Target, a retrotransposon gag domain-containing protein from Pleurotus eryngii: MDWDTYKEQMRSIFLPVNSEYTTRMSILRMKQGSRPFIDYTLDVMGKNNLLARTDSFMNDDFIRNAIEAGMEADLAVECHRENTNSVVAFKAWMDEVKHLDEKR

Starting antibody Fv, with its heavy and light variable domains: VH: QVQLVQSGAEMKKPGASVKVSCKASGYTFIFHNMHWVRQAPGQGLEWMGWITPYTGGTNYAQKFQDWVTMTRDTSINTAYMELRLRSDDTAVYYCARLPTGDSDRNGVDWGQGTLVTVSS VL: DIQMTQSPSFLSASVGDRVTITCRASQGIKKYVAWYQQKPGKAPKLLIYAASNLERGVPSRFGGSGSGTEFTLTISSLQPEDFATYYCQQYYRTPLTFGPGTKVEIK

The two are predicted to dock like this:
């Protein structure tokens, strides 16, 4: 086995995992901040799409939990008051929270 | 290949509890809610609730709120459903991943089912 | 809670027949309906999600349509392996609810 072949095998083992880990940690640290909820969620989903077709791709359930953890506190309070947690379909949930964010 | 492998059949009396396990493989366990659905003999499907493995948070159907406890052990990719049994709780109990949107990216899978028979 | 109903409860059909099963929700659920096939002693198998999207590996003779409160599952040419019970399920809001099922039997 030559050195170039060895390096390529090591890259295939480590680089995807490290890239996936870094991307996942980036998503978990994201916050809405002062931006509209829709811009925040599109940014989160965009980063998750970098993990598409990998074992590290976060499904709707996990992404929703990450979004809820990073949303603005006042918005989260309004979501609890309006019982948006009962909405299961991911896009429907996002649309309801987006609407609440726009009203405030 | 995704697999949800459940513990074996149980025979119990009313007032006892049962704890059914569901071991997941072939996907990242903490990324997906795990649902529990039951089916009485000859009857339809009834949703009991879900657990979010990342947080351990649960969402129970109101009917089961005081009777069911859903837990998980993320170190062994296993979800658990514990139910305090009444005489009408005879059913096959399934763990499942269920649809959440317009995309098939979540995956949908069912365990093989666990028959729990309650007899006095 | 959102109640789901199905019609018919039971149907008898021959291989090659076109079969249509209807599912109704007690309130609007947009397109958030799944359809499952279940054979005796087996777990349900997903056929359709989001009212009309065919799950990977499901034969193209299965189709779904509808939105709002009324949904259909169609089998364009019934095959021997399609004799089963079919369930619709809404996933718009908790609690998740299933229709009572439609049993498809051989004539």
């Amino acid at each position: 086995m030559d050195w170039d072949t060895y390096k390529e095998q090591m890259r295939s083992i480590f680089l995807p995992v490290n890239s996936e880990y870094t991307t996942r940690m980036s998503i978990l640290r994201m916050k809405q901040g002062s931006r509209p909820f829709i811009d925040y969620t599109l940014d989160v989903m965009g980063k998750n799409n970098l993990l598409a077709r990998t074992d590290s791709f976060m499904n709707d359930d996990f992404i929703r939990n990450a979004i809820e953890a990073g949303m603005e506190a006042d918005l989260a309070v309004e979501c609890h008051r309006e019982n948006t947690n009962s909405v299961v379909a991911f896009k429907a949930w996002m649309d309801e929270v987006k609407h609440l964010d726009e009203k405030r | 290949q995704v697999q949800l492998v459940q513990s074996g059949a149980e025979m119990k009396k009313p007032g006892a509890s049962v704890k059914v396990s569901c071991k997941a493989s072939g996907y990242t366990f903490i990324f997906h809610n795990m649902h529990w659905v039951r089916q009485a003999p000859g009857q339809g499907l009834e949703w009991m609730g879900w657990i979010t493995p990342y947080t351990g948070g649960t969402n129970y159907a109101q009917k089961f709120q005081d009777w069911v406890t859903m837990t998980r052990d993320t170190s062994i990719n296993t979800a658990y459903m514990e139910l305090r049994l009444r005489s009408d709780d005879t059913a096959v109990y399934y763990c499942a991943r269920l649809p959440t949107g317009d995309s098939d990216r979540n995956g949908v899978d069912w365990g093989q089912g666990t028959l729990v028979t309650v007899s006095s | 809670d959102i109640q789901m109903t199905q019609s018919p409860s039971f149907l008898s059909a021959s291989v090659g027949d076109r079969v249509t099963i209807t599912c109704r929700a007690s309130q609007g659920i947009k397109k958030y309906v799944a359809w499952y096939q279940q054979k005796p002693g087996k777990a349900p198998k997903l056929l359709i999600y989001a009212a009309s999207n065919l799950e990977r590996g499901v034969p193209s003779r299965f189709g779904g349509s509808g939105s709002g409160t009324e949904f259909t599952l169609t089998i364009s040419s019934l095959q021997p392996e399609d004799f089963a019970t079919y369930y619709c399920q809404q996933y718009y809001r908790t609690p998740l609810t299933f229709g009572p099922g439609t049993k498809v039997e051989i004539k």

The site has two main stretches. One runs from target Asp55 to Phe62, with Arg24 nearby, and faces the heavy chain. The other runs from target Ser86 to Glu96 and mostly faces the light chain. Numbering is sequential along each chain, and antibody residues are marked heavy or light.

All structures and effects on binding here are a model's predictions, not measurements. Each mutant is made from, and compared with, the best design so far, called the baseline.

Where does the heavy T100Q mutant land relative to the baseline?

Prediction: Below it. In CDR-H3, heavy Thr100 bridges both stretches, hydrogen bonding to target Asp60 and pairing backbones with Phe90. The longer glutamine loses both bonds and rests against target Asp61. Heavy Asn33 gains a hydrogen bond to Asp61, but that apparently does not replace the bridge.

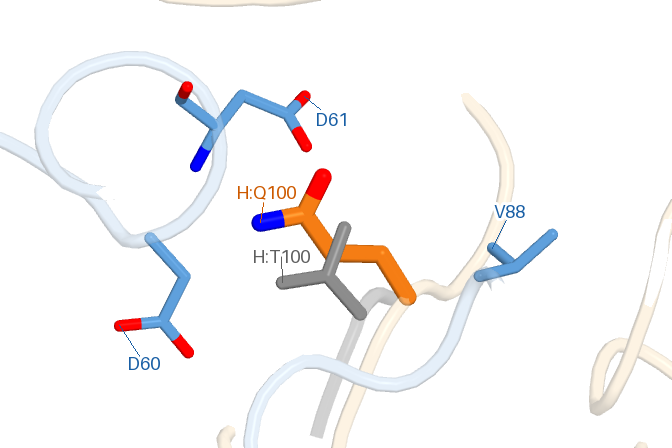
Heavy T100Q near Asp60, Asp61 and Val88, with the old side chain gray, the new one orange and target residues blue. In every panel, a dashed line is a polar contact in that particular model; only those that persist from model to model count as bonds in the text.

Can you help me understand how heavy H32R affects recognition of the target?

Prediction: Recognition improves. Heavy His32, in CDR-H1, lies against target Asn59 and hydrogen bonds to it. Arginine gives up that bond, keeps the packing and forms a salt bridge with target Asp61. A long, positive side chain plausibly suits this acidic patch. H32R joins the baseline.

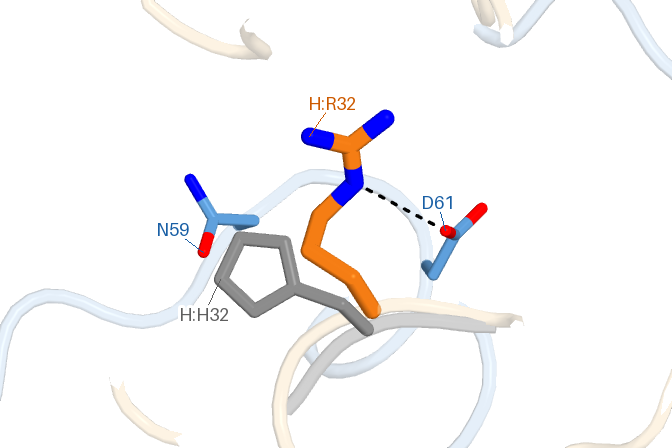
Heavy H32R with target Asn59 and Asp61.

Following heavy T28I and heavy N106E, how does the antibody compare with the baseline?

Prediction: It binds better. At heavy position 28, isoleucine loses threonine's hydrogen bond to the target Asp55 backbone and only grazes the surface. In CDR-H3, heavy Glu106 keeps asparagine's packing and its bond to the target Asp60 backbone, while trading a bond to that side chain for a bond and packing with Asn59. Heavy Thr100 also settles against Asp60.

These gains may offset placing two acids close together, but neither mutation can be credited alone. Both are carried forward.

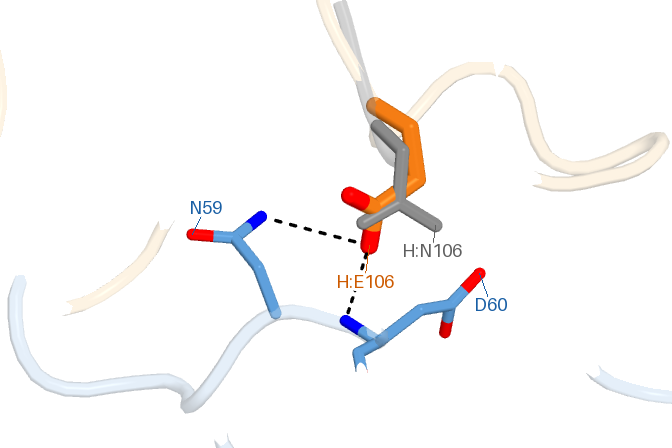
Heavy N106E with target Asn59 and Asp60.

Where does a mutant combining heavy Y54F and light Y91R land?

Prediction: Far below the baseline. The ring at heavy position 54, in CDR-H2, still meets target Phe62 without its hydroxyl. In CDR-L3, however, light Arg91 loses the backbone hydrogen bond that tyrosine makes with target Ala89, and heavy Thr100 lets go of Asp60. The contacts cast suspicion on the light mutation, though this pair cannot separate the two.

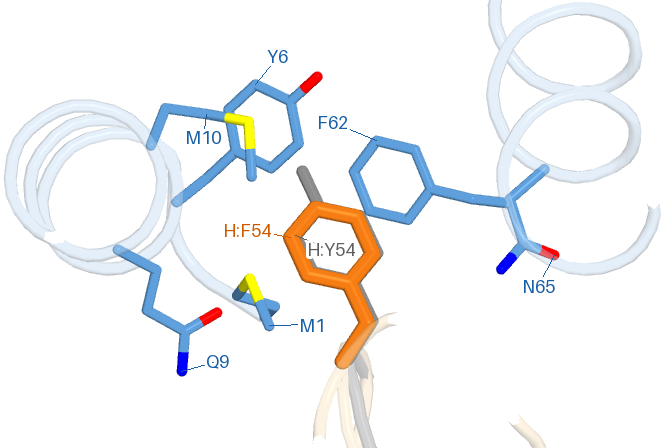
Heavy Y54F, with the old binder laid onto the new pose, near target Met1, Tyr6, Gln9, Met10, Phe62 and Asn65.

What effect does heavy F31S have on recognition?

Prediction: Recognition suffers greatly. The ring of heavy Phe31, in CDR-H1, nestles against target Ser56 through Asn59 and against Phe62. Serine hydrogen bonds to Asn59 but keeps only the Phe62 packing, and heavy Thr100 loses its hold on Asp60. Small polar contacts seem a poor substitute for a broad hydrophobic surface.

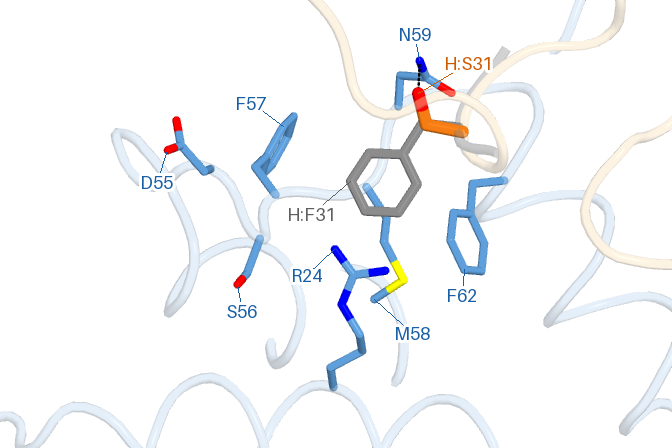
Heavy F31S with target Arg24, Asp55 through Asn59, and Phe62.

After heavy T100I, how does binding compare with the baseline?

Prediction: It is far weaker. Isoleucine is branched like threonine and preserves the backbone bond to target Phe90, but it presses a nonpolar group against Asp60 and Asp61 with no hydroxyl to offer. The bonds from heavy Glu106 to target Asn59 and from light Tyr91 to target Ala89 also disappear. Crowding acids with hydrocarbon probably unsettles both stretches.

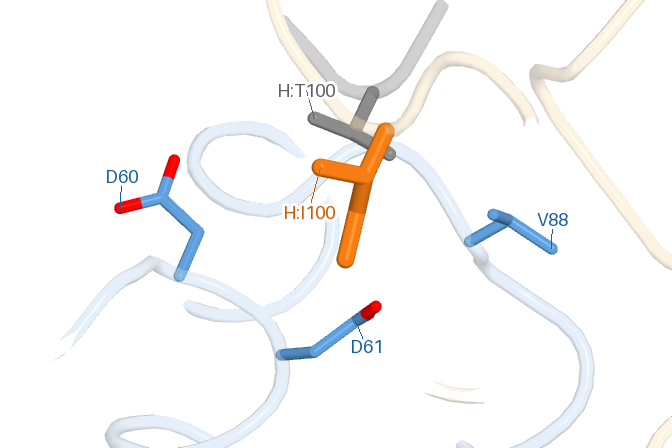
Heavy T100I with target Asp60, Asp61 and Val88.

Where does light Y92E stand relative to the baseline?

Prediction: About on par. Light Tyr92, in CDR-L3, touches target Ala92, hydrogen bonds to Glu96 and pairs backbones with Val88. Glutamate loses the side-chain contacts and brings a like charge near Glu96, yet keeps the backbone bond and adds another with target Ala89. The backbone may matter most here. The baseline keeps its tyrosine.

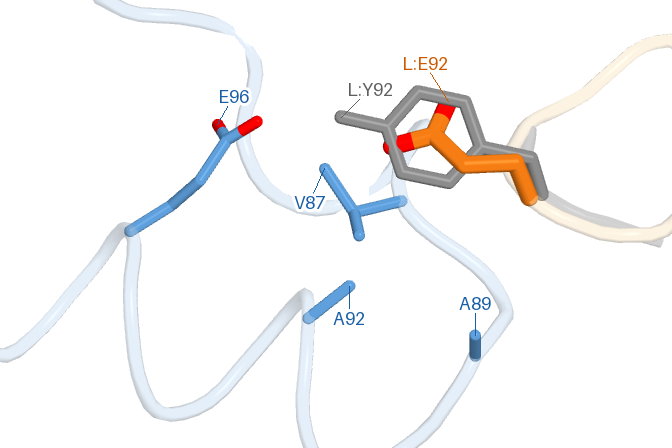
Light Y92E with target Val87, Ala89, Ala92 and Glu96.

How should we expect heavy R105D to affect recognition?

Prediction: Recognition suffers. Heavy Arg105, in CDR-H3, lies against target Phe57 and uses its backbone to hydrogen bond with Asn59. The shorter aspartate hardly reaches either. Lost reach is a likely cause, and another negative charge near target Asp60 may add to it.

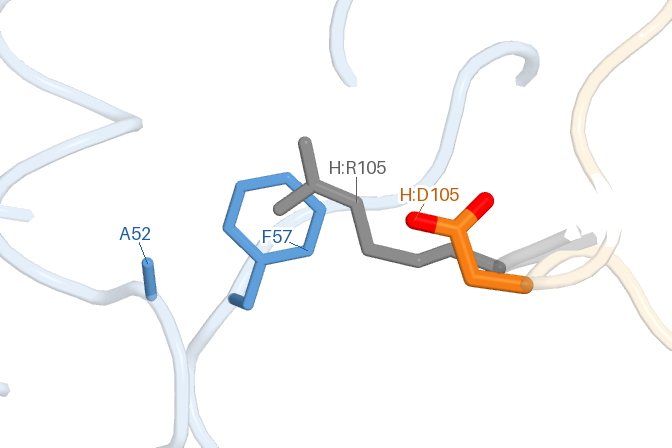
Heavy R105D with target Ala52 and Phe57.

With heavy T100A in place, how does the antibody compare?

Prediction: It binds worse than the baseline. Alanine keeps the backbone bond to target Phe90 but neither bonds to Asp60 nor rests against it, and heavy Glu106 loses its bond to target Asn59. Since glutamine, isoleucine and alanine all fall short, threonine's combination of small size and a hydroxyl looks important.

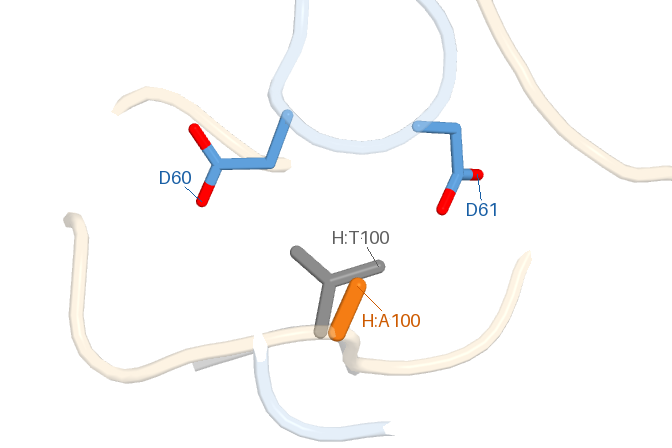
Heavy T100A with target Asp60 and Asp61.

Where do heavy F31S and heavy T100I land when combined?

Prediction: Far below the baseline. Heavy Ser31 again gives up most of the ring's packing. Heavy Ile100 touches target Asn59, Asp60 and Asp61, but now lacks the Phe90 backbone bond as well as the Asp60 bond. Each mutation is costly alone, and neither rescues the other.

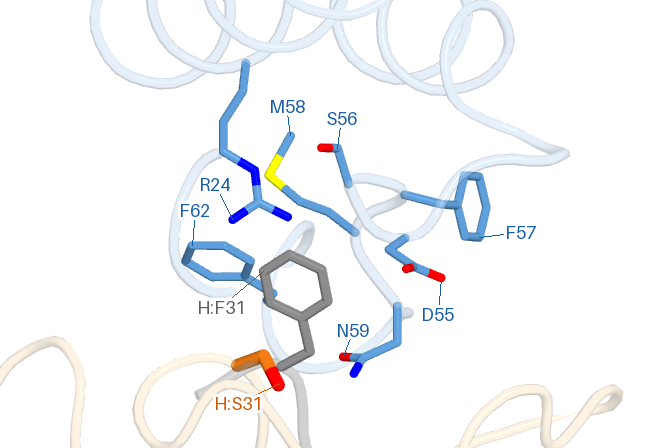
Heavy F31S with target Arg24, Asp55 through Asn59, and Phe62.

Can you help me see what light Y91Q does to recognition?

Prediction: Recognition suffers greatly. Light Tyr91 engages target Ala89 through its backbone, so its side chain might look dispensable. Yet glutamine loses that bond, and heavy Thr100 comes away from target Asp60. The ring may support the loop shapes that present these groups to the target.

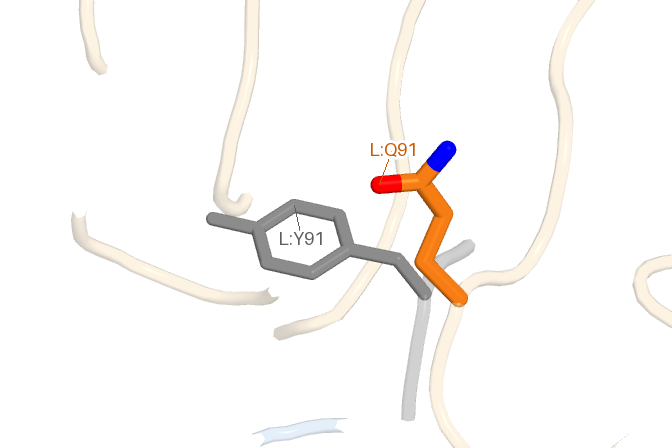
Light Y91Q, with no target residue close enough to be drawn.

Following light Y91R alone, how does binding compare with the baseline?

Prediction: It is far weaker. Like glutamine, arginine loses the backbone bond to target Ala89, and heavy Glu106 loses its bond to Asn59. A new bond from light Arg93 to the target Asn83 backbone does not compensate. Y91R is therefore enough for a large drop without heavy Y54F, whose own effect remains unknown.

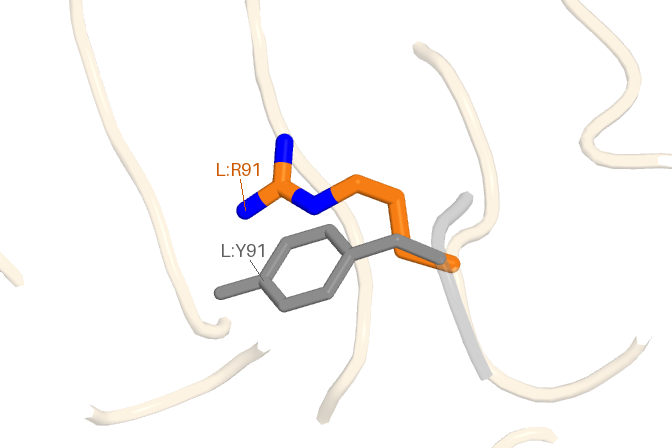
Light Y91R, with no target residue near enough to appear.

Where does the mutant with heavy N33D and light Y91D land?

Prediction: Far below the baseline. Heavy Asp33, in CDR-H1, retains asparagine's packing and backbone bond with target Asp61, but sets one acid beside another. Light Asp91 loses the bond to target Ala89, and the salt bridge between heavy Asp102 and target Lys91 breaks. Repulsion may contribute, although removing the light Tyr91 ring could be sufficient.

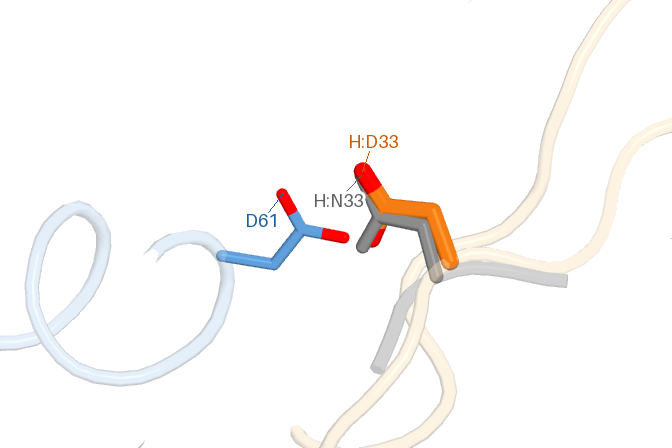
Heavy N33D with target Asp61.

What does light Y32L mean for recognition of the target?

Prediction: Recognition suffers. Light Tyr32, in CDR-L1, covers target Ala89 and Ala92, whereas leucine reaches only Ala89. Light Tyr92 gains some contact with target Val87, but a broad ring seems the better cover for two small methyl groups.

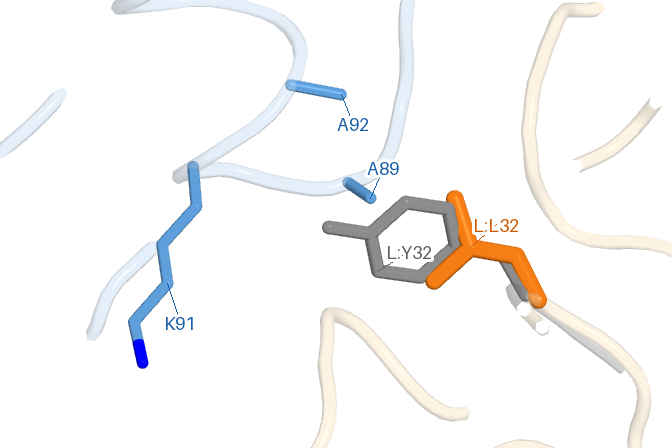
Light Y32L with target Ala89, Lys91 and Ala92.

After heavy T52Y, how does the antibody compare with the baseline?

Prediction: It binds better. Heavy Thr52, in CDR-H2, only brushes target Asn65. Tyrosine reaches far enough to lie against both Asn65 and Phe62, joining heavy Phe31 and Tyr54 around that target ring. Heavy Phe31 also gains contact with target Arg24, and light Arg93 bonds to the Asn83 backbone. Filling unused space beside an aromatic residue is the likely benefit, and T52Y enters the baseline.

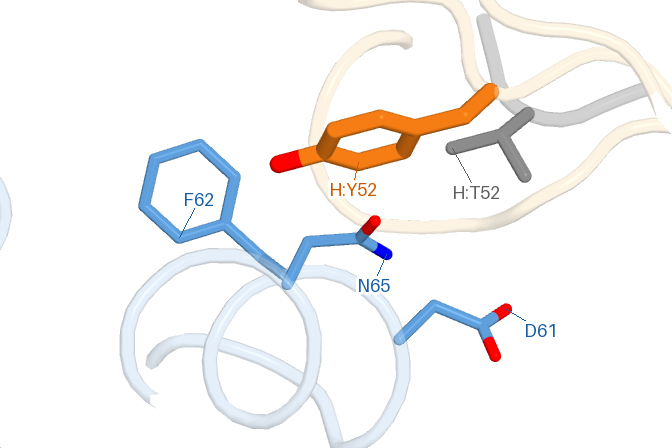
Heavy T52Y with target Asp61, Phe62 and Asn65.

Where does the pairing of heavy F31E and heavy D102Q land?

Prediction: Far below the baseline. Heavy Glu31 forms a salt bridge with target Arg24 and still meets Phe62, but abandons the packing from Ser56 through Asn59. Heavy Ile30 and Tyr52 also lose contact with Phe62. In CDR-H3, heavy Gln102 forfeits aspartate's salt bridge to target Lys91 and finds no lasting partner. The damage resembles that of F31S, though either mutation may contribute.

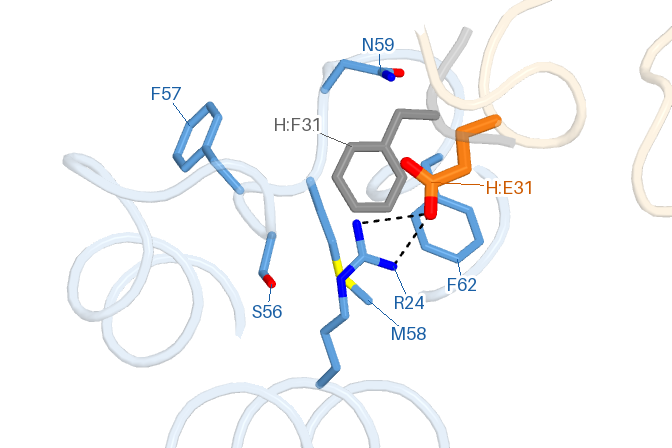
Heavy F31E with target Arg24, Ser56 through Asn59, and Phe62.

How do light Y91W and light Y92R together affect recognition?

Prediction: Recognition looks essentially the same. Light Trp91 preserves the backbone bond to target Ala89 and adds packing there, consistent with a need for an aromatic ring. Light Arg92 keeps the backbone bond to target Val88 and turns the Glu96 hydrogen bond into a salt bridge, but loses packing on Val87 and Ala92. Heavy Thr100 switches from target Asp60 to Asp61. Gains and losses may cancel, and neither mutation is kept.

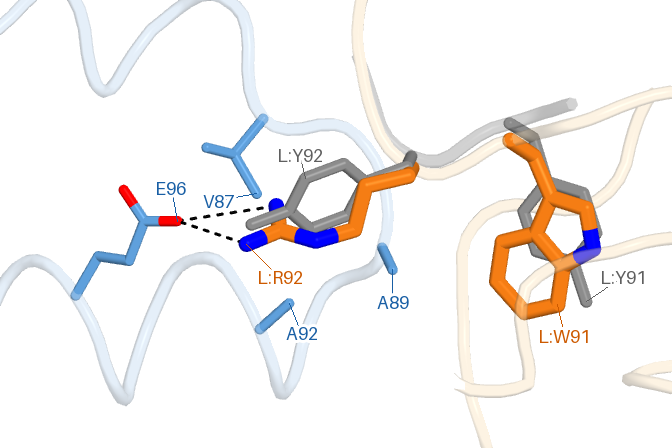
Light Y91W and Y92R with target Val87, Ala89, Ala92 and Glu96.

Following heavy Y54W, how does binding compare with the baseline?

Prediction: It is weaker. Heavy Tyr54 touches both target Leu28 and Phe62, while tryptophan keeps only Phe62. Heavy Phe31 also slips away from target Arg24 and Ser56. The larger ring may fit poorly in this aromatic cluster.

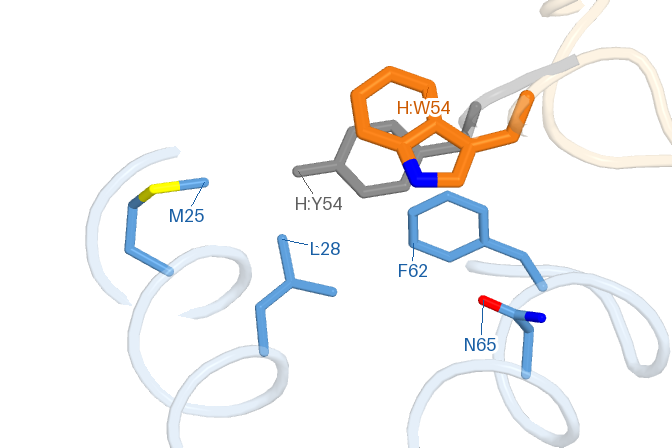
Heavy Y54W with target Met25, Leu28, Phe62 and Asn65.

The best design overall carries heavy T28I, H32R, T52Y and N106E, with the light chain unchanged. It is predicted to bind far better than the starting antibody, and its interface is modelled with confidence.

Its sequence is: VH: QVQLVQSGAEMKKPGASVKVSCKASGYIFIFRNMHWVRQAPGQGLEWMGWIYPYTGGTNYAQKFQDWVTMTRDTSINTAYMELRLRSDDTAVYYCARLPTGDSDREGVDWGQGTLVTVSS VL: DIQMTQSPSFLSASVGDRVTITCRASQGIKKYVAWYQQKPGKAPKLLIYAASNLERGVPSRFGGSGSGTEFTLTISSLQPEDFATYYCQQYYRTPLTFGPGTKVEIK

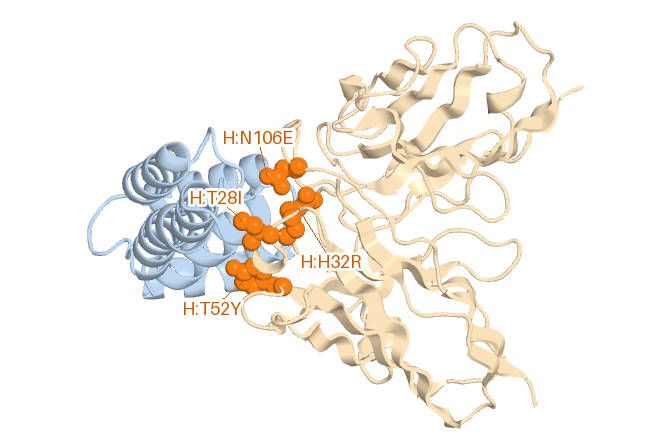
The final complex, with the target pale blue, the antibody pale orange and side chains that differ from the start as orange spheres.

What does this target want from a binder? Around target Phe62, the predictions favor aromatic side chains: heavy Phe31 spread across the neighboring loop, heavy Tyr52 reaching Asn65 and heavy Tyr54 reaching Leu28. Near target Asp60 and Asp61, they favor a positive arginine at heavy 32 and the small, hydroxyl-bearing heavy Thr100, with heavy Arg105 extending to target Phe57. Heavy Ile28 and Glu106 are supported only as a pair.

Along target Ser86 to Ala89, the predictions favor intact backbone pairing with CDR-L3, apparently supported by an aromatic ring at light 91. Light Tyr32 covers the nearby target alanines, while light 92 is more forgiving. They disfavor small or polar replacements for heavy Phe31, nonaromatic residues at light 91, the tested replacements for heavy Thr100, aspartate at heavy 105, leucine at light 32 and extra bulk at heavy 54.